Target, a cold-shock protein from Desulfonema ishimotonii: MMIGRVKWFNKDKGYGFIETETYQHVFVHYTCIENGCGIQGLQENEQVMIDEIRRSVQGLQATQVRRVKMRA

Starting binder, a nanobody (VHH): DVQLVESGGGLVQPGGSLRLSCAASESISSLIYLAWYRQGPGEQRELVAVIFIDGDTYYADSVKGRFTISRDNAKNMVYLLMSNLRPEDTAVYYCNRLDADPWGQGTQVTVSS

Structure prediction before any mutation:
Amino acid sequence: MMIGRVKWFNKDKGYGFIETETYQHVFVHYTCIENGCGIQGLQENEQVMIDEIRRSVQGLQATQVRRVKMRA
Amino acid sequence: DVQLVESGGGLVQPGGSLRLSCAASESISSLIYLAWYRQGPGEQRELVAVIFIDGDTYYADSVKGRFTISRDNAKNMVYLLMSNLRPEDTAVYYCNRLDADPWGQGTQVTVSS
């Protein structure tokens, strides 16, 4: 469980990636965002909580992500 | 498992261009994303560009408009075309998936002012 910031997210296709506090990059699909409300997923530069990460042949993938707070 | 080997680095003058190549040991057509990273002296490894299976790309702000990532699935190659190079682009460049272990040896790019 760690905090990250969304570096890029394609709202048309529902995927992107998150940069962690340790500068790792983790792929995210919108279906893995808790209460993400469909394909719109995440916004760039949004802080999120990465609750679960799986390492695979594709690299690091987030399997459960939550939004942390509403931005000002 | 897919092994990725970087090449094409070298010494180049500021304003110059260089194309880096990344050869895969197996087909890359099923890989969802492929990326170039770089690491300068004493710095953390930095994500430079990502290309996704459907052709979408991401570029770090520091290289937007100057670098182009591409992939050739038939040749199992990923490329990074670097233009208008600057001394601060000096680094070892790595090809990988998003932070997948293990990392290759990389290819050195030196931009001499």
């Amino acid at each position: 469980m760690m905090i990250g910031r969304v570096k890029w997210f394609n709202k048309d296709k529902g995927y992107g990636f998150i940069e962690t506090e340790t500068y790792q990059h983790v792929f995210v699909h919108y279906t893995c965002i808790e209460n993400g409300c469909g394909i719109q997923g995440l916004q760039e530069n949004e802080q999120v909580m990465i609750d679960e990460i799986r390492r695979s042949v594709q690299g690091l993938q987030a399997t459960q992500v939550r939004r942390v707070k509403m931005r000002a | 498992d897919v092994q990725l080997v970087e090449s094409g680095g070298g010494l180049v003058q500021p304003g110059g261009s260089l194309r880096l190549s990344c050869a895969a040991s197996e087909s890359i057509s099923s890989l969802i994303y492929l990326a170039w990273y770089r690491q300068g002296p004493g710095e953390q490894r930095e994500l430079v560009a990502v290309i996704f299976i459907d052709g979408d790309t991401y570029y770090a702000d520091s290289v937007k408009g100057r670098f182009t990532i591409s992939r050739d699935n038939a040749k199992n190659m990923v490329y990074l075309l670097m233009s208008n190079l600057r001394p601060e682009d000096t680094a070892v460049y790595y090809c990988n998936r998003l932070d997948a272990d293990p990392w290759g040896q990389g290819t050195q790019v030196t931009v001499s002012s």

The site is a face of beta strands bearing target W8, Y15, F17, H25 and F27, flanked by target K13 in one loop and target V57, Q58 and G59 in another. The binder's CDR1 starts beside target F27 and Q58, CDR2 around target W8, K13 and Y15, and CDR3 between target F17, H25 and R55.

Residues belong to the binder unless marked as the target's, and numbering is sequential along each chain. Each design modifies the reference, the best design so far. All structures and effects on binding come from computation, not experiment.

## Design 1: L98F and D101N

Is it correct to say that L98F with D101N outperforms the starting binder?

Prediction: Correct; it is expected to bind better and becomes the reference. In CDR3, F98 keeps leucine's contacts with target F17, H25 and F27 and also reaches target V26. N101 gives up a salt bridge to target R55, and D99 loses some contact with target H25. A larger ring plausibly suits this aromatic patch, though the two substitutions are not separated here.

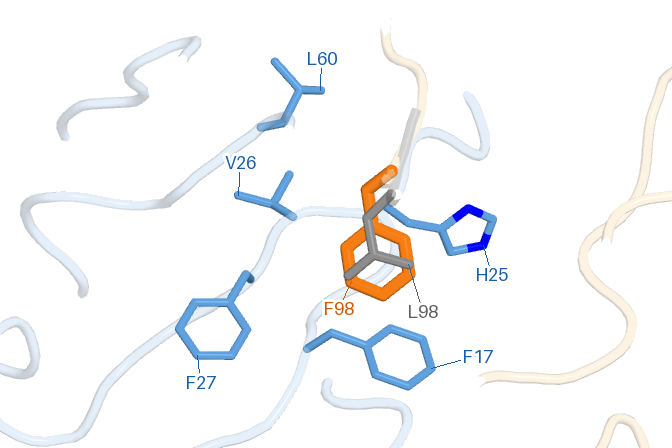
L98F beside target F17, H25, V26 and F27, with the old side chain gray, the new one orange and target residues blue. In every panel, a dashed line is a polar contact in that particular model; some don't hold up in repeat predictions, and the text doesn't count them.

## Design 2: D99G

Should D99G be considered a downgrade from the reference?

Prediction: No, an upgrade, and it is carried forward. This CDR3 position loses its contacts with target Q24 and H25 but keeps its backbone hydrogen bond to target R55. Framework Y37 now rests against target H25, suggesting that removing the aspartate lets neighbours fit more closely.

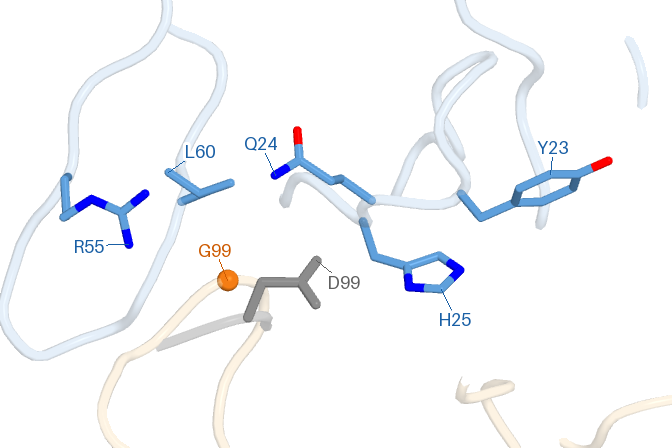
D99G near target Q24, H25 and R55.

## Design 3: D54L

Where does D54L land relative to the reference?

Prediction: Below it, so D54 stays. In CDR2, aspartate forms a salt bridge with target K13 and a hydrogen bond to target Y15, while leucine only lies against the latter. I32 and Y33 also lose hydrogen bonds to target Q58. In this setting, the lost polar contacts seem to outweigh new ones elsewhere.

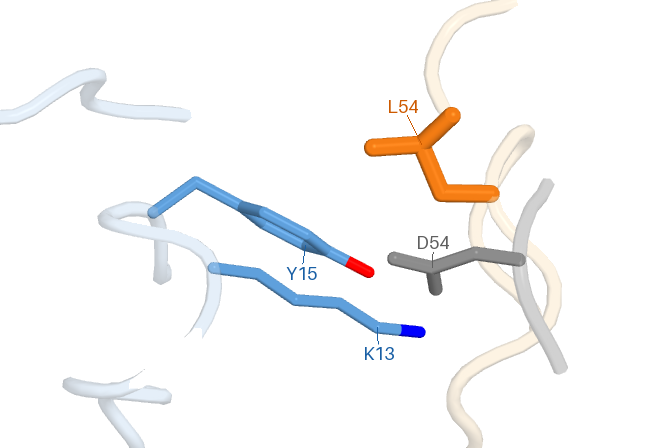
D54L beside target K13 and Y15.

## Design 4: S30L

Is S30L favourable or unfavourable for binding?

Prediction: Neither; its computed effect looks neutral, and it is not kept. This CDR1 position bonds to target Q58 through its backbone, which works with either side chain.

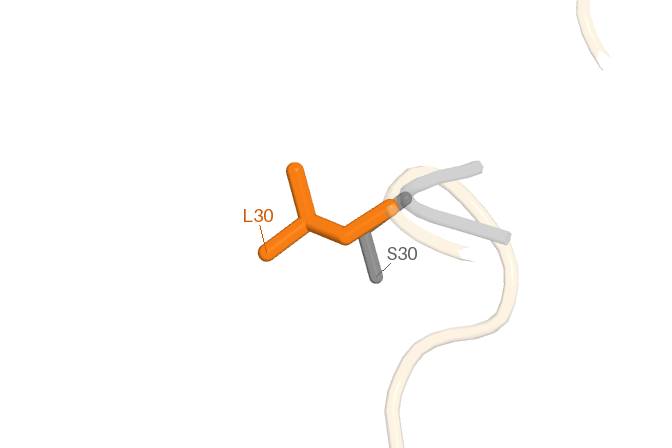
S30L, with no target residue near enough to draw.

## Design 5: R97L and G99F

Does R97L with G99F improve, impair or maintain binding?

Prediction: It greatly impairs modelled binding, and the reference stands. In its CDR3, R97 contacts target V57 and Q58, and the G99 backbone bonds to target R55. The variant cannot be placed reliably, so its contacts are unknown. A bulky ring may not fit where glycine sits, but neither substitution is tested alone.

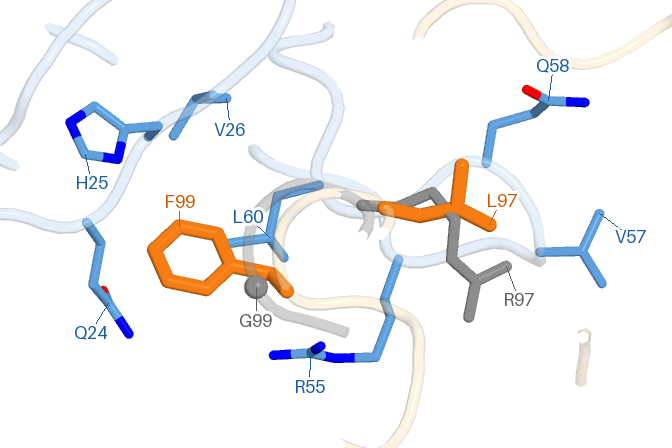
R97L and G99F laid onto the reference pose, near target H25, R55, V57 and Q58.

## Design 6: Y33E, D54S and F98L

Is it correct that Y33E, D54S and F98L together outperform the reference?

Prediction: Incorrect; they underperform and are dropped. In CDR1, E33 only grazes target F27 and Q58, where tyrosine fits closely. S54 keeps a hydrogen bond to target Y15 but loses the salt bridge, and L98 loses target V26, F27 and L60. With all three loops changed, no single cause stands out.

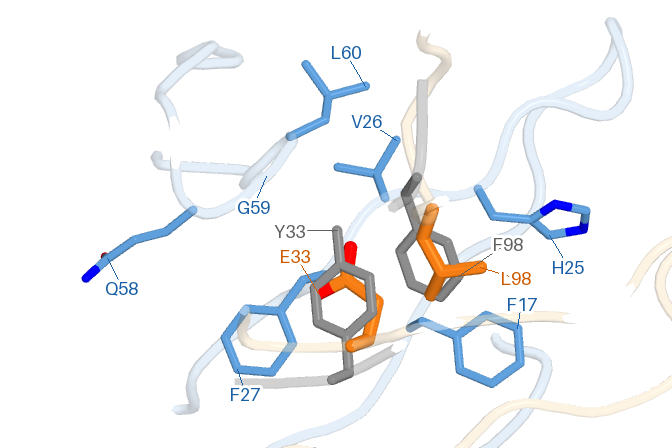
F98L and Y33E near target F17, H25, F27 and Q58.

## Design 7: I32K and F52Y

Should I32K with F52Y be considered a downgrade?

Prediction: Yes, a downgrade, and neither is kept. In CDR1, K32 holds target Q58 but loses isoleucine's contact with target F27. In CDR2, Y52 still meets target W8, Y15 and F27, but both it and V50 lose target F17. Thinner coverage of the aromatic face may explain the decline.

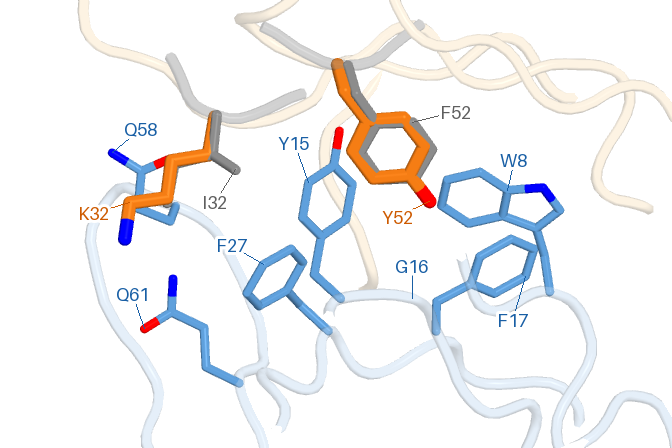
F52Y and I32K near target W8, Y15, F17, F27 and Q58.

## Design 8: D54E and F98L

Where does D54E with F98L land relative to the reference?

Prediction: Below it, and the pair is dropped. Glutamate keeps the charge yet loses the salt bridge to target K13 and hydrogen bond to target Y15, perhaps because it is longer. L98 retains only target H25, and CDR1 loosens around target Q58. Either substitution could contribute.

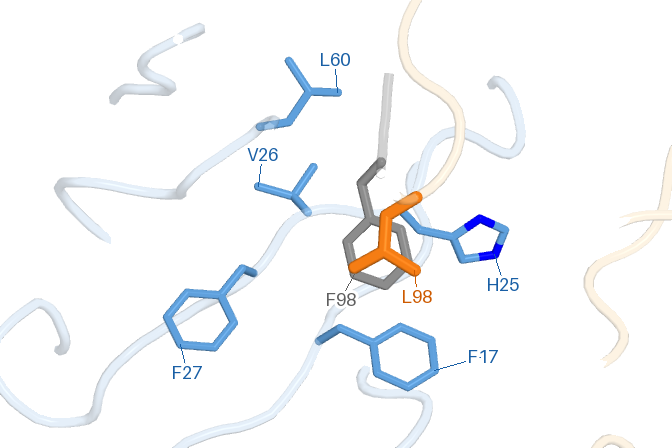
F98L beside target F17, H25, V26, F27 and L60.

## Design 9: F52Y

Is F52Y alone favourable or unfavourable?

Prediction: Strongly unfavourable, so F52 stays. Phenylalanine nestles among target W8, Y15, F17 and F27, where an added hydroxyl may be hard to accommodate. The variant has no dependable modelled position, so contacts cannot explain why it fares worse than it does alongside I32K.

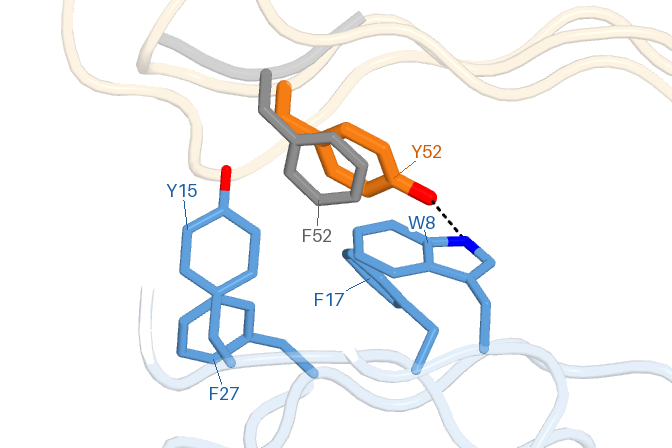
F52Y among target W8, Y15, F17 and F27.

## Design 10: I28L and L34M

Does I28L with L34M improve, impair or maintain binding?

Prediction: It is expected to maintain binding, and the reference is unchanged. Both CDR1 positions stay hydrophobic, and neither touches the target consistently before or after.

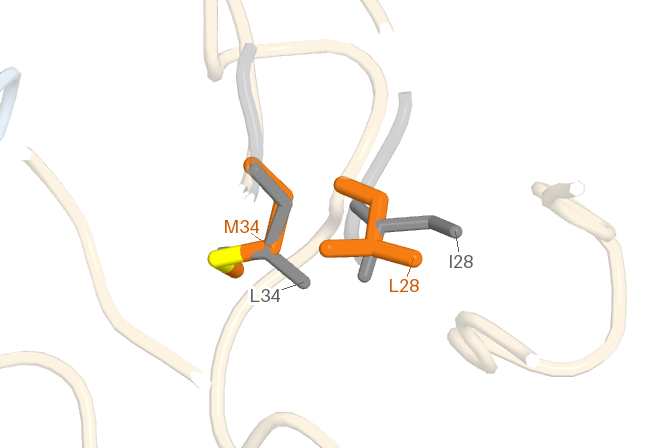
I28L and L34M, with no target residue near enough to draw.

## Design 11: Y33G and Y58S

Is it correct that Y33G with Y58S outperforms the reference?

Prediction: Incorrect; it falls far short and is discarded. G33 loses tyrosine's packing against target F27 and hydrogen bond to the target Q58 backbone. In CDR2, Y58 covers target W8 and F17, whereas serine scarcely reaches the former. D56 also loses its salt bridge to target K13. Removing both rings probably leaves much of the aromatic face uncovered.

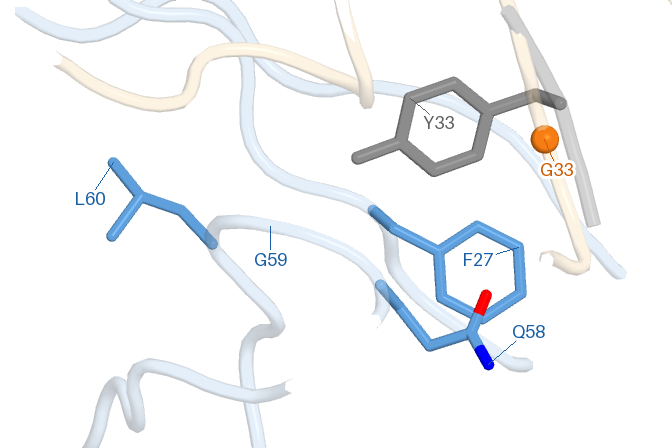
Y33G near target F27, Q58, G59 and L60.

## Design 12: Y33K, T57K and G99F

Should Y33K, T57K and G99F together be considered a downgrade?

Prediction: Yes, a large one, and none is kept. In the reference, Y33 lies against target F27 and Q58, T57 in CDR2 brushes target W8, and G99 bonds to target R55. No reliable complex emerges for the variant. Design 5 shares G99F and this result, which casts suspicion on that substitution without isolating it.

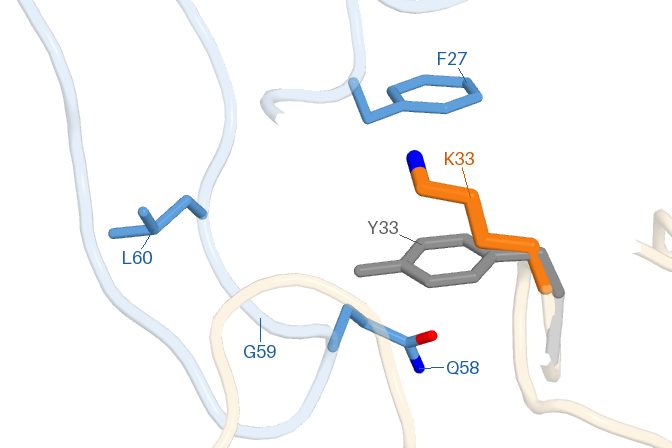
Y33K laid onto the reference pose, near target F27 and Q58.

## Design 13: I32N and D54L

Where does I32N with D54L land relative to the reference?

Prediction: Above it, and both are carried forward. N32 keeps its contacts with target Q58 but leaves target F27. L54 gives up the salt bridge, yet packs against target K13 and Y15 and bonds to that lysine through its own backbone. Since D54L alone does worse, I32N appears to make the difference, by itself or by letting leucine settle against the lysine's hydrocarbon stem.

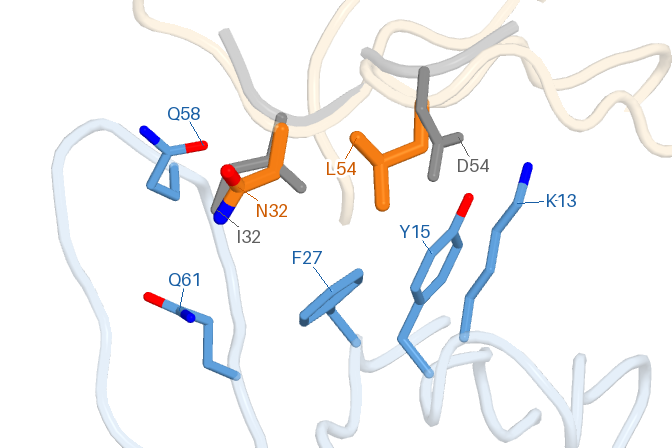
I32N and D54L near target K13, Y15, F27 and Q58.

## Design 14: F98L

Is F98L alone favourable or unfavourable?

Prediction: Strongly unfavourable, so F98 stays. Leucine still meets target F17 and H25 but loses target V26 and F27 and the backbone hydrogen bond with target L60. G99 also loses its bond to target R55. This isolated change suggests that the ring both fills the patch and positions CDR3.

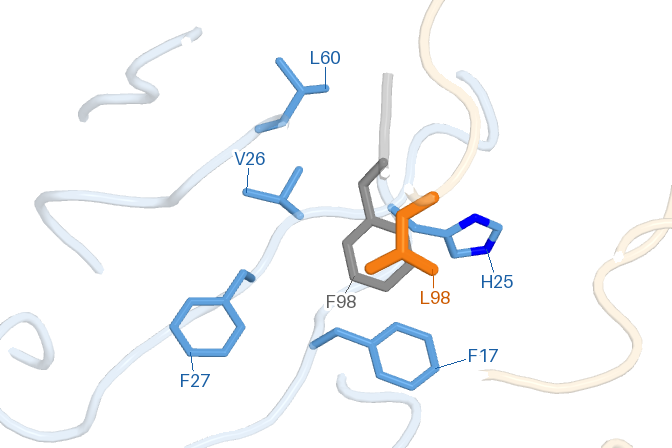
F98L among target F17, H25, V26, F27 and L60.

## Design 15: S30L, L31F and R97L

Do S30L, L31F and R97L together improve, impair or maintain binding?

Prediction: They improve computed binding and join the reference. Positions 30 and 97 lose hydrogen bonds to target Q58 and V57 respectively, and all three new residues only skim that loop. Their neighbours adjust: E26 meets target V57, Y33 meets target G59, and N32 pairs backbone to backbone with target Q58.

The gain may come from reseating CDR1, or from removing a positive charge near target R55, but no one substitution can be credited. R97L is evidently tolerated here, adding to the suspicion of G99F in design 5.

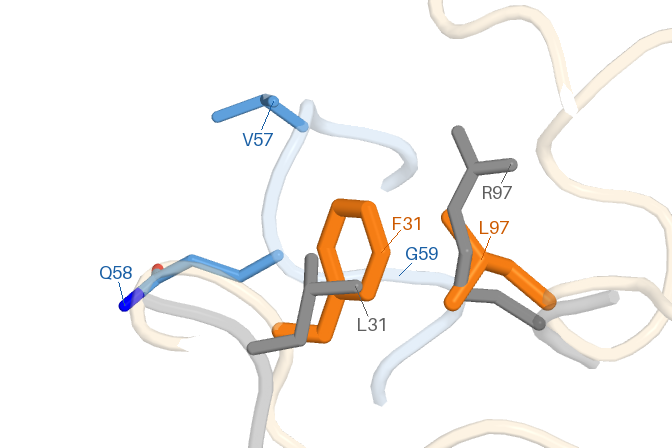
R97L and L31F beside target V57, Q58 and G59.

## Design 16: N32Q, L97Q and F98L

Is it correct that N32Q, L97Q and F98L together outperform the reference?

Prediction: Incorrect; they underperform by a wide margin and are dropped. Q32 loses asparagine's hydrogen bond to target Q61, while Q97 gains one to the target V57 backbone. L98 loses target V26, and A100 loses target R55 and G59. Given design 14, F98L is a likely contributor.

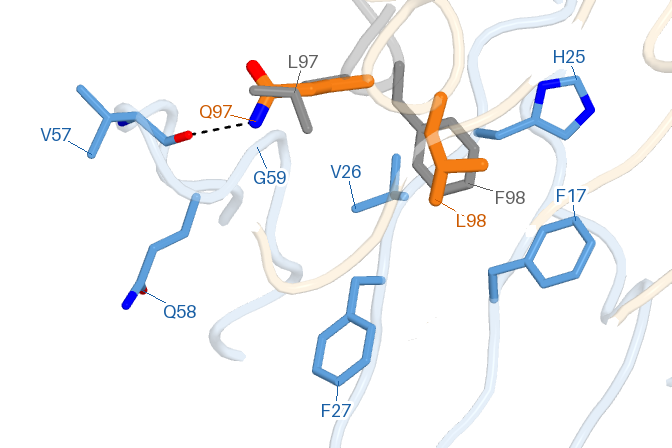
F98L and L97Q near target F17, H25, V26, V57 and G59.

## Design 17: L30I, N32E and L54A

Should L30I, N32E and L54A together be considered a downgrade?

Prediction: No, essentially a lateral move, and the reference stands. I30 gains contact with target V57 as E26 loses it. E32 keeps target F27 and Q58 but not the bond to target Q61. A54 stops packing against target K13, yet retains its backbone bond there and its contact with target Y15. Small gains and losses appear to cancel.

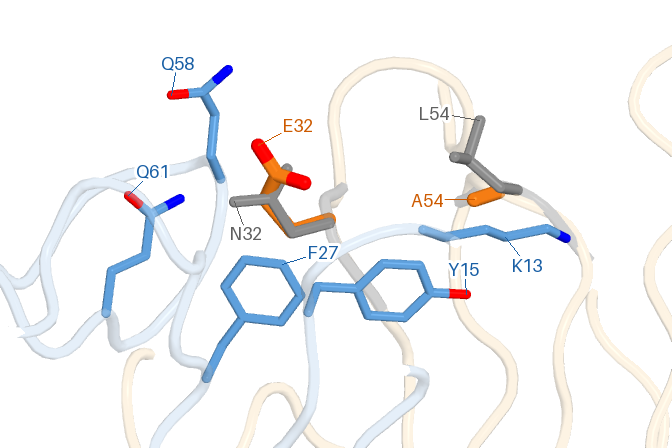
N32E and L54A near target K13, Y15, F27, Q58 and Q61.

## Design 18: Y33G and F52W

Where does Y33G with F52W land relative to the reference?

Prediction: Far below it, and neither is kept. G33 loses tyrosine's packing against target F27 and G59 and its bond to the target L60 backbone. N32 also leaves target F27, and V2 and E26 leave target V57. W52 keeps phenylalanine's partners, so the missing tyrosine is the likelier cause, although tryptophan's bulk may contribute.

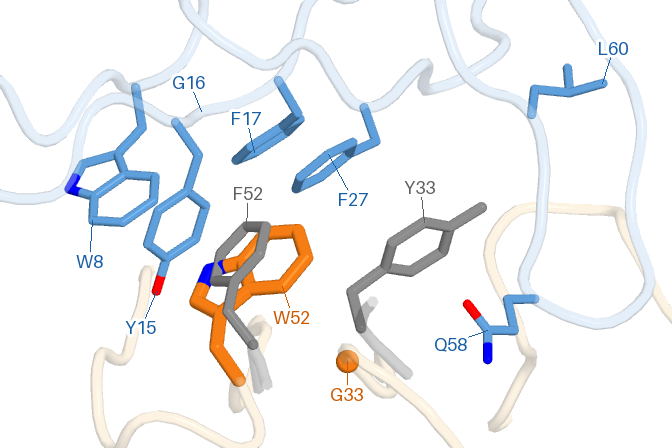
F52W and Y33G near target W8, Y15, F17, F27 and L60.

## What this target wants

Design 15 is the best overall and is predicted to bind far better than the start, with a confidently modelled interface. It carries S30L, L31F, I32N, D54L, R97L, L98F, D99G and D101N.

Its sequence: DVQLVESGGGLVQPGGSLRLSCAASESISLFNYLAWYRQGPGEQRELVAVIFILGDTYYADSVKGRFTISRDNAKNMVYLLMSNLRPEDTAVYYCNLFGANPWGQGTQVTVSS

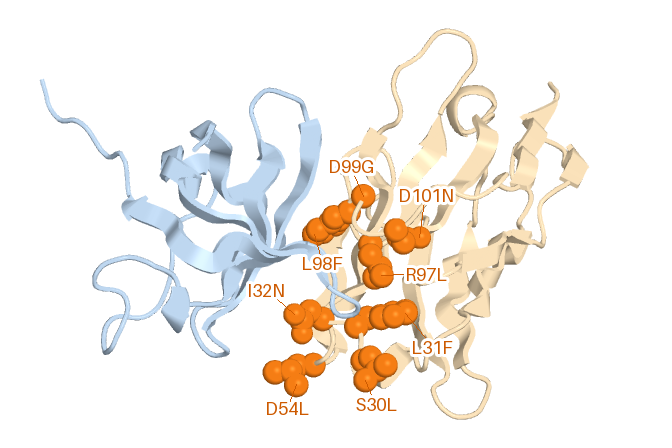
The final complex, with the target pale blue, the binder pale orange and side chains that differ from the start as orange spheres.

The predictions favour meeting the target's aromatic face with aromatic side chains. The clearest cases are F98, against target F17, H25 and V26, and F52, among target W8, Y15, F17 and F27. Y33 and Y58 extend that cover, although they are tested only in combined substitutions. Around them, D56 bonds to target N10, K13 and Y15, and framework Y37 and L47 meet target H25; these binder positions are never varied.

The edges allow more choice. Position 32 does well with asparagine and tolerates glutamate, each pairing through its backbone with target Q58. Position 54 depends on context: aspartate beats leucine alongside I32, but leucine serves with N32 and alanine with E32. Leucine at 97 works together with L30 and F31, and positions 28, 30 and 34 accept the hydrophobic replacements tried.

The predictions favour glycine at 99 and argue against leucine at 98 or a hydroxyl on the ring at 52. Less directly, they also discourage a bulky ring at 99 and removing the tyrosines at 33 and 58.